The target is a cyclic nucleotide-binding domain-containing protein from Spirochaetia. Its site for our 69-residue minibinder is largely helical, with contributions from nearby strands and loops.

Target sequence: MNINNHDYDLIKLGFEGEQAITADLFFKYGRTFQARQIILREGDKGNEVYLIIAGKVVVTERVNQGKYRVLNSLGPGEIFGEMAMLENAPRSATLIAASPTKLLSLTQENFEKIFQSHPRWAFKILVALGRRIQSAFRQVEGYYRGSANQ

Starting binder sequence: MEEPKQRLIDLSDKYFERINKIPNKAIRLEHLKKALSIVRDLRIVVGIPPEIADAREDAIRERIREKEQ

Structure prediction before any mutation:
């Protein structure tokens, strides 16, 4: 069920179809990673949220010296931050680019600047976060709805 | 027209309220951790005042600690 199906489509179109605006924002706040490059190391304290523009990011945990187990993967349009540190790896997690990956790195400071200079693009970032929250809400609703239909 | 930032706050509040109704403690704990992550992301993207964001985080952490009564 997709309550905001229209908004989801706009996010994808905005990231892929607005190359001029995306290029300006990417020049100022973008990060590029090659396959197998570490984006966020276990133990790092971050005050950043990342928006995936292109590529694939995997959430991993260390299992042996120099070896990692994949716990989850994230793709374009998804936002991630400290979630892996709190949700999937009680100790810590490492986020690795699984393919060539382009991200926007968002801090409170630079997001405020983006909101002022590119408000339409900042709105798409807000919608992306909303989709994350809705997905979590649907998981709870599906669980609860099964018992409420009695 | 409703402000997008306020819509995110409202949606997150609904999510937090539903977590309290999850009977299974392990599943509730999983979602409490997601809620904490979401509050931190909201602080960055929405710019929730630090004292309000800290209060929300503290309330969630307290519920995580209360999983055994």
């Amino acid at each position: 069920m997709n309550i905001n199906n229209h908004d989801y489509d706009l996010i994808k179109l905005g990231f892929e179809g607005e190359q001029a605006i995306t290029a300006d924002l990417f020049f100022k706040y973008g990060r590029t990673f090659q396959a197998r490059q570490i984006i966020l190391r276990e133990g790092d304290k971050g005050n950043e949220v990342y928006l995936i523009i292109a590529g694939k990011v995997v959430v991993t945990e260390r299992v042996n010296q120099g070896k990692y187990r994949v716990l989850n993967s994230l793709g374009p349009g998804e936002i991630f931050g400290e979630m892996a540190m709190l949700e999937n790896a009680p100790r810590s997690a490492t986020l690795i680019a699984a393919s060539p990956t382009k991200l926007l790195s968002l801090t409170q400071e630079n997001f405020e600047k983006i909101f002022q200079s590119h408000p339409r693009w900042a709105f798409k970032i807000l919608v992306a976060l909303g989709r994350r929250i809705q997905s979590a809400f649907r998981q709870v609703e599906g669980y609860y709805r099964g018992s409420a239909n009695q | 027209m409703e402000e997008p930032k306020q819509r995110l706050i409202d949606l997150s509040d609904k999510y937090f309220e539903r977590i309290n109704k999850i009977p299974n403690k392990a599943i509730r704990l999983e979602h409490l951790k997601k809620a904490l992550s979401i509050v931190r992301d909201l602080r960055i993207v929405v710019g929730i005042p630090p004292e309000i964001a800290d209060a929300r985080e503290d309330a969630i952490r307290e519920r995580i600690r209360e999983k055994e009564q």

The binder's first helix lies along the target's helical surface from F115 to Y144. Its second helix shares that surface and reaches across to target residues around V49 and M83. Every structure and binding change here is a computational prediction, not an experimental observation. Each candidate is made from, and compared with, the best design so far, which we call the template. Mutations are always in the binder.

Take S to V at position 37, in the second helix. Which word fits its predicted binding: stronger or weaker?

Result: Neither; it is predicted to be about equal. Serine rests against target M83 and hydrogen-bonds to its backbone. Valine has no hydroxyl for that bond and meets target M85 instead, while binder R40 loses its salt bridge to target E82. Perhaps the new nonpolar contact offsets the losses. We keep serine.

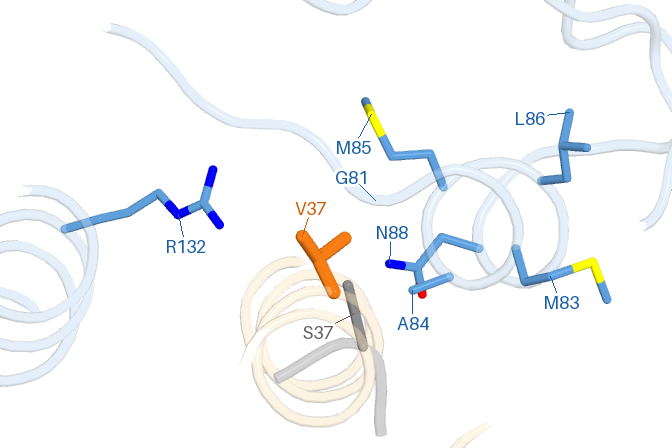
S to V at position 37, with the old side chain gray, the new one orange, and target residues including M83, M85 and L86 blue. In every panel, a dashed line is a polar contact in that particular model; some don't hold up in repeat predictions, and the text doesn't count them.

What is your verdict on Y to L at position 15 together with I to M at position 27: a help, a hindrance, or neither?

Result: A large hindrance to predicted binding. In the template, Y15 on the first helix covers target A136, F137 and V140, and I27 on the second touches target Y143. The candidate cannot be placed reliably, so we have no new contacts to read. Losing the broad aromatic ring is a plausible cause, but either mutation could be responsible.

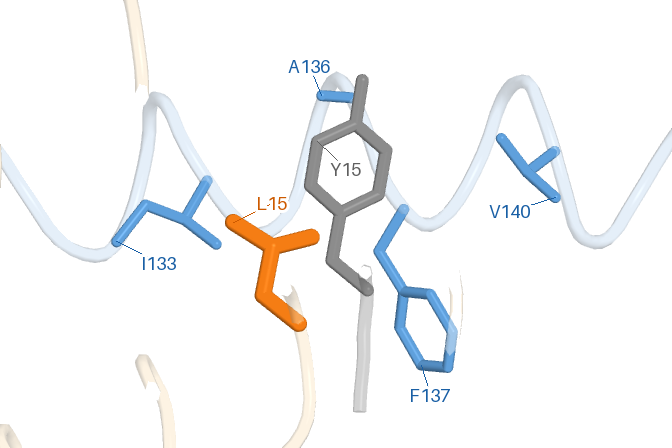
Y to L at position 15, laid onto the template's pose beside target I133, A136, F137 and V140.

Does L to Q at position 11, in the first helix, improve predicted binding, or is it a liability?

Result: Neither; it is roughly neutral in the model. Leucine lies against target I133 and Q134, whereas the polar glutamine only grazes target G130 and I133. Binder S37 also loses its hydrogen bond to target M83. The contacts do not explain why this costs so little. Leucine stays.

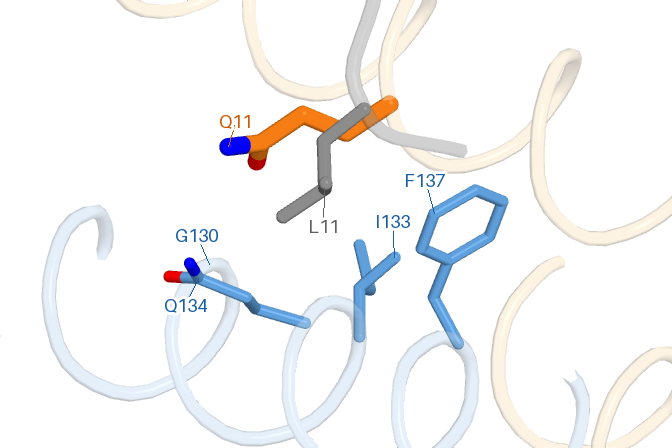
L to Q at position 11, with target G130, I133, Q134 and F137.

A colleague thinks R to H at position 40, in the second helix, weakens predicted binding. Do you agree?

Result: No, it is predicted to bind more strongly, and this candidate becomes the template. Arginine forms a salt bridge with target E82; histidine gives that up and settles against target G81 and M83, while binder S37 loses its hold on target M83. A compact ring may suit this spot better than a long charged chain, since exposed salt bridges compete with water and often contribute little.

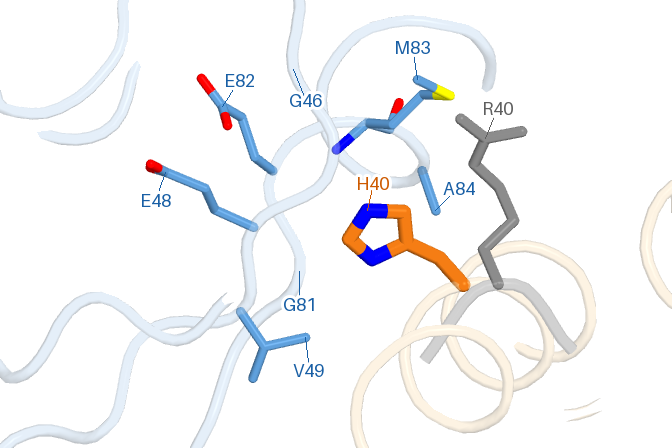
R to H at position 40, with target residues including G81, E82 and M83.

Now combine I to F at position 27 with L to V at position 42, both in the second helix. Is predicted binding stronger or weaker?

Result: Stronger in the model, and both mutations carry forward. Isoleucine reaches only target Y143, while phenylalanine spans target V140 and Y143. At position 42, leucine brushes target L129 and I133, and valine has no consistent partner in this candidate. The ring's wider nonpolar coverage is an appealing explanation, though we cannot divide the credit.

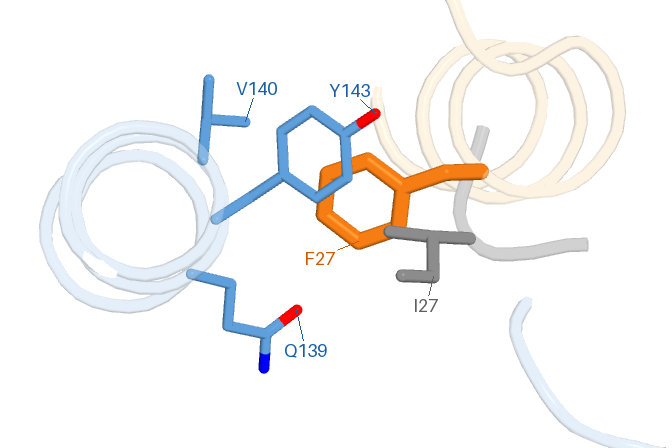
I to F at position 27, with target Q139, V140 and Y143.

How would you judge K to A at position 33 plus V to M at position 45, on the same helix: help, hindrance, or neither?

Result: A hindrance to predicted binding. Lysine leans on target L86, but alanine only skims that area. Methionine retains valine's contacts with target V49, F111 and L129 and adds target I125. Far away, binder I22 parts from target V140. Lost packing at 33 or crowding at 45 could be the cause; an added contact does not guarantee a gain.

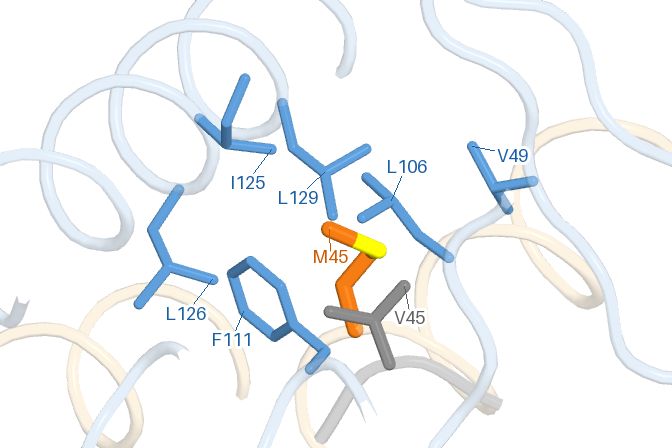
V to M at position 45, with target residues including V49, F111, I125 and L129.

Is H to R at position 31, in the second helix, an improvement or a liability?

Result: A severe liability for predicted binding. Histidine fits against target A136, Q139 and V140. Arginine keeps the V140 contact and hydrogen-bonds to Q139 but leaves A136, and binder K34 gains a salt bridge to target E87. Apparently these polar gains cannot replace the close fit of the ring.

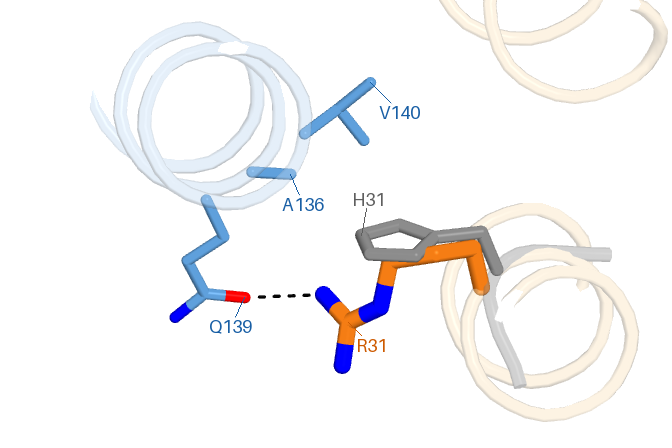
H to R at position 31, with target A136, Q139 and V140.

Is my colleague right to expect poorer binding from R to K at position 7, in the first helix?

Result: No, predicted binding is comparable. Neither side chain engages the target steadily, and the positive charge is conserved. Binder H40 picks up a contact with target E82 without evident benefit. The template stands.

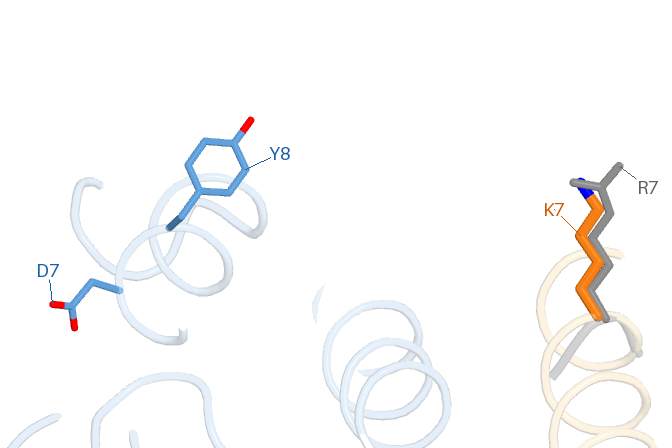
R to K at binder position 7, with target D7 and Y8.

Staying on that helix, choose a word for P to I at position 4 with R to E at position 7: stronger or weaker?

Result: Neither; computed binding is about equal, and we keep the template. Proline touches target F123, and isoleucine extends this to target L126, though binder L8 loses target I133. Position 7 still has no lasting partner, which may be why reversing its charge is tolerated.

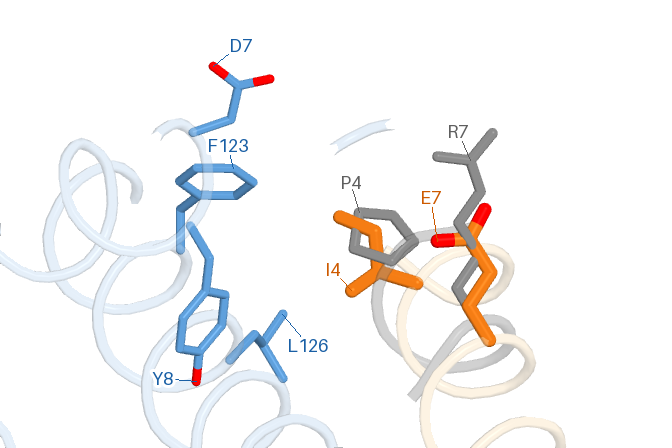
P to I at position 4 and R to E at position 7, with target D7, Y8, F123 and L126.

Would you call R to N at position 7 with I to K at position 38 a help, a hindrance, or neither?

Result: A major hindrance to predicted binding, with no dependable bound arrangement. In the template, I38 on the second helix meets target I133. Lysine would bring a charge to this nonpolar contact. Since position 7 tolerates other substitutions, lysine is the likelier cause, although it is not tested alone.

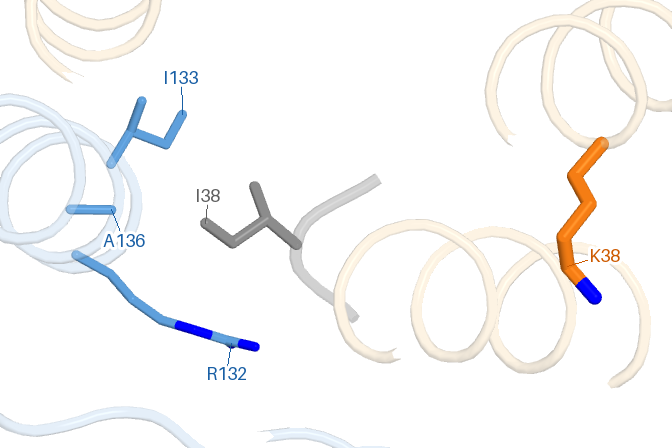
I to K at position 38, laid onto the template's pose beside target R132, I133 and A136.

Does I to A at position 38, paired with I to M at position 48, improve predicted binding or detract from it?

Result: It improves predicted binding, and both mutations join the template. Alanine still touches target I133 despite its smaller size. In the loop after the second helix, isoleucine has no stable contact, while methionine just reaches target Q108. On the first helix, binder K5, L8 and L11 gain contacts with target F115, L126 and G130, respectively, though some contacts disappear elsewhere. Less bulk at 38 may let the helices settle differently, but methionine may contribute too.

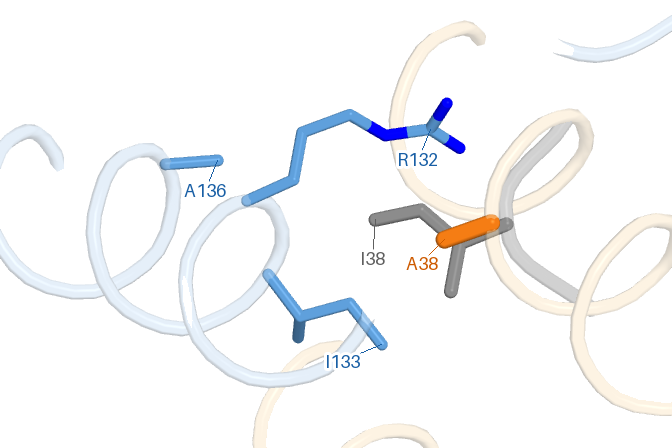
I to A at position 38, with target R132, I133 and A136.

My colleague suspects that M to Q at position 48 weakens predicted binding. What is your opinion?

Result: My colleague is right; predicted binding is far weaker. The light touch on target Q108 vanishes, the binder shifts, and its L11 and K14 both leave target F137. So faint a contact hardly explains so large an effect. Perhaps a nonpolar residue in this loop supports the binder's own shape, as either isoleucine or methionine could.

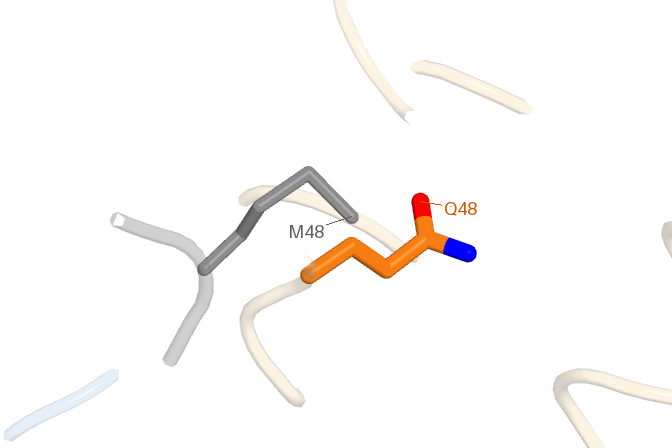
M to Q at position 48, with no target residue near enough to be drawn.

Stronger or weaker: what do you expect from K to R at position 14 with K to E at position 33?

Result: Weaker, the model predicts. On the first helix, arginine preserves lysine's contact with target F137. At 33, glutamate exchanges the contact with target L86 for a salt bridge to target R91, while binder K34 and S37 lose interactions with target E87. The new charge pair may not repay those losses, though we cannot exclude an effect from position 14.

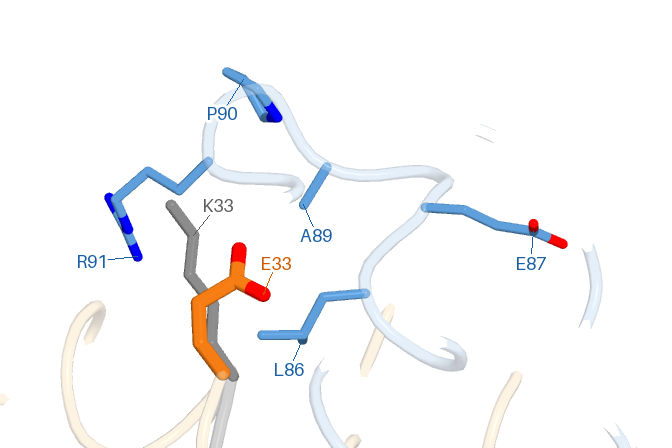
K to E at position 33, with target residues including L86, E87 and R91.

May I have your verdict on I to L at position 19 with R to L at position 43: help, hindrance, or neither?

Result: A substantial hindrance to predicted binding. On the first helix, I19 grazes target V140, and leucine lightly touches target F137 as well. On the second, replacing R43 removes a faint contact with target Q108. The binder shifts, separating its L11 and K14 from target F137 and its Y15 from target A136. Either mutation might disturb how the helices sit together; their direct contacts explain little.

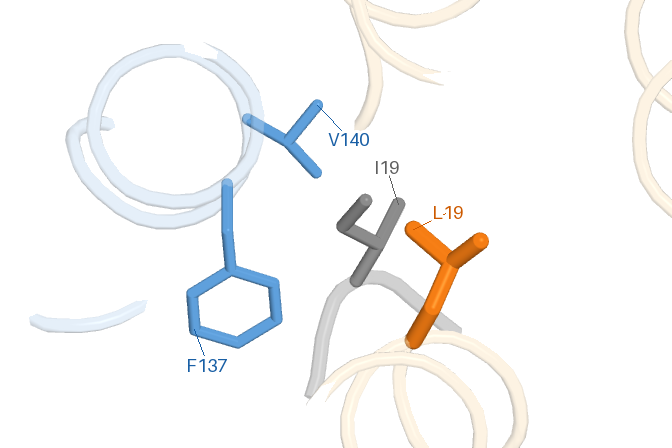
I to L at position 19, with the template laid onto the new pose beside target F137 and V140.

Is F to I at position 27 with A to T at position 38 an improvement or a liability?

Result: A large liability for predicted binding. Isoleucine keeps target Y143 but loses the ring's contact with target V140. Threonine, like alanine, meets target I133, but brings a hydroxyl to a nonpolar surface. Binder Y15 also loses target I133. Both mutations plausibly impair the fit, and neither is isolated.

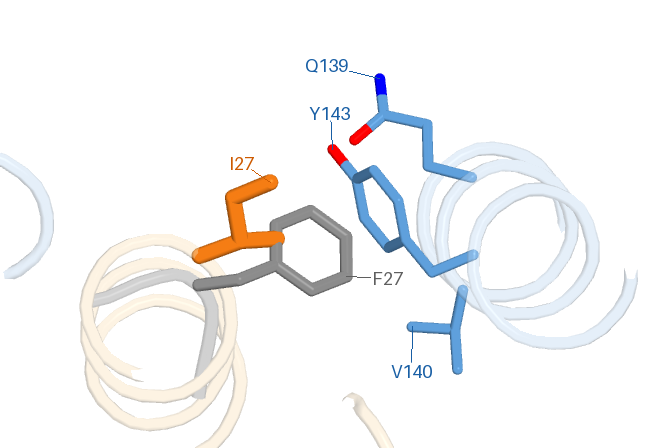
F to I at position 27, with target Q139, V140 and Y143.

Would you side with a colleague who expects poorer binding from F to M at position 27 with K to L at position 34?

Result: You should; predicted binding is much poorer. Methionine holds target V140 but lets go of target Y143. Further along the second helix, leucine retains lysine's contact with target E87 but cannot make its hydrogen bond to target Q139. Either loss, or both, could account for the decline.

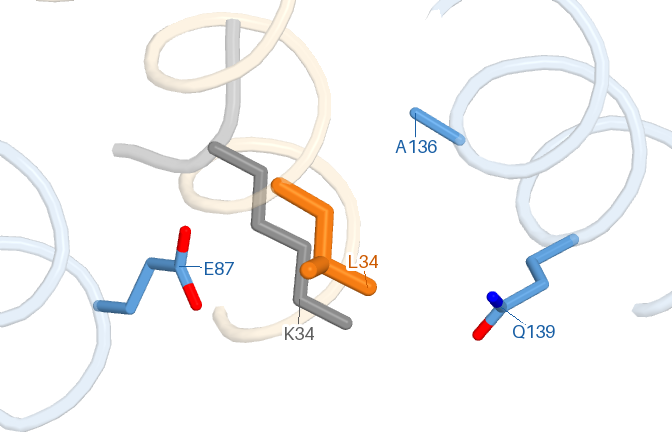
K to L at position 34, with target E87, A136 and Q139.

Which word suits predicted binding after L to S at position 8, in the first helix: stronger or weaker?

Result: Weaker by a wide margin in the model. Leucine nestles against target L126 and L129, whereas serine scarcely reaches L126. Along the helix, binder L11 and K14 lose target F137, and binder R18 loses target V140. This single mutation suggests that L8 is a hydrophobic anchor for the helix.

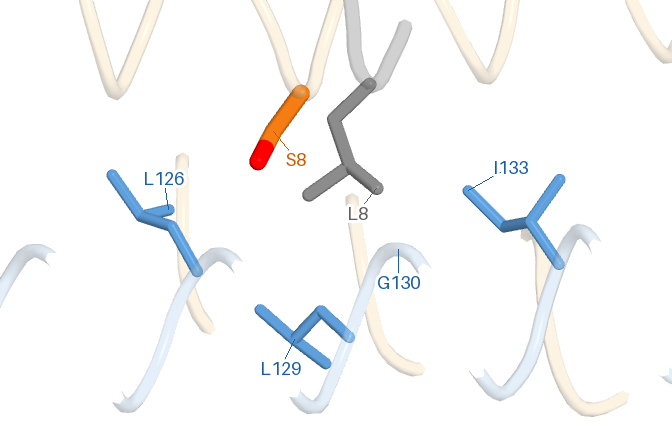
L to S at position 8, with target L126, L129, G130 and I133.

The best design overall combines I to F at position 27, I to A at 38, R to H at 40, L to V at 42 and I to M at 48. Its predicted binding is far better than that of the starting binder, and its interface is modelled with confidence.

Final binder sequence: MEEPKQRLIDLSDKYFERINKIPNKAFRLEHLKKALSAVHDVRIVVGMPPEIADAREDAIRERIREKEQ

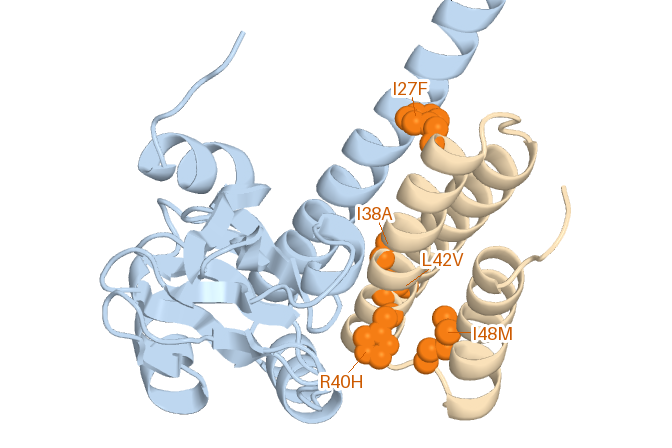
The whole final complex, with the target pale blue, the binder pale orange, and side chains that differ from the start as orange spheres.

So what does this target want? The predictions favor nonpolar coverage of its helical surface from L126 to Y143, with closely fitting rings at key spots. Single mutations give the clearest guidance for the binder: leucine at 8 against target L126 and L129, histidine over arginine at both 31 and 40, and methionine over glutamine at 48.

Paired mutations suggest, less firmly, aromatic residues at binder positions 15 and 27, a small nonpolar residue at 38 facing target I133, valine at 45, and lysines at 33 and 34 beside target L86 and E87. Binder positions 4, 7, 11 and 37 tolerate the substitutions tried.

The predictions disfavor a small polar residue at 8 and, probably, a charged or polar one at 38. They also caution against trading a snug fit for an extra salt bridge, and against changes that draw the first helix away from target F137, a loss shared by several of the poorest candidates.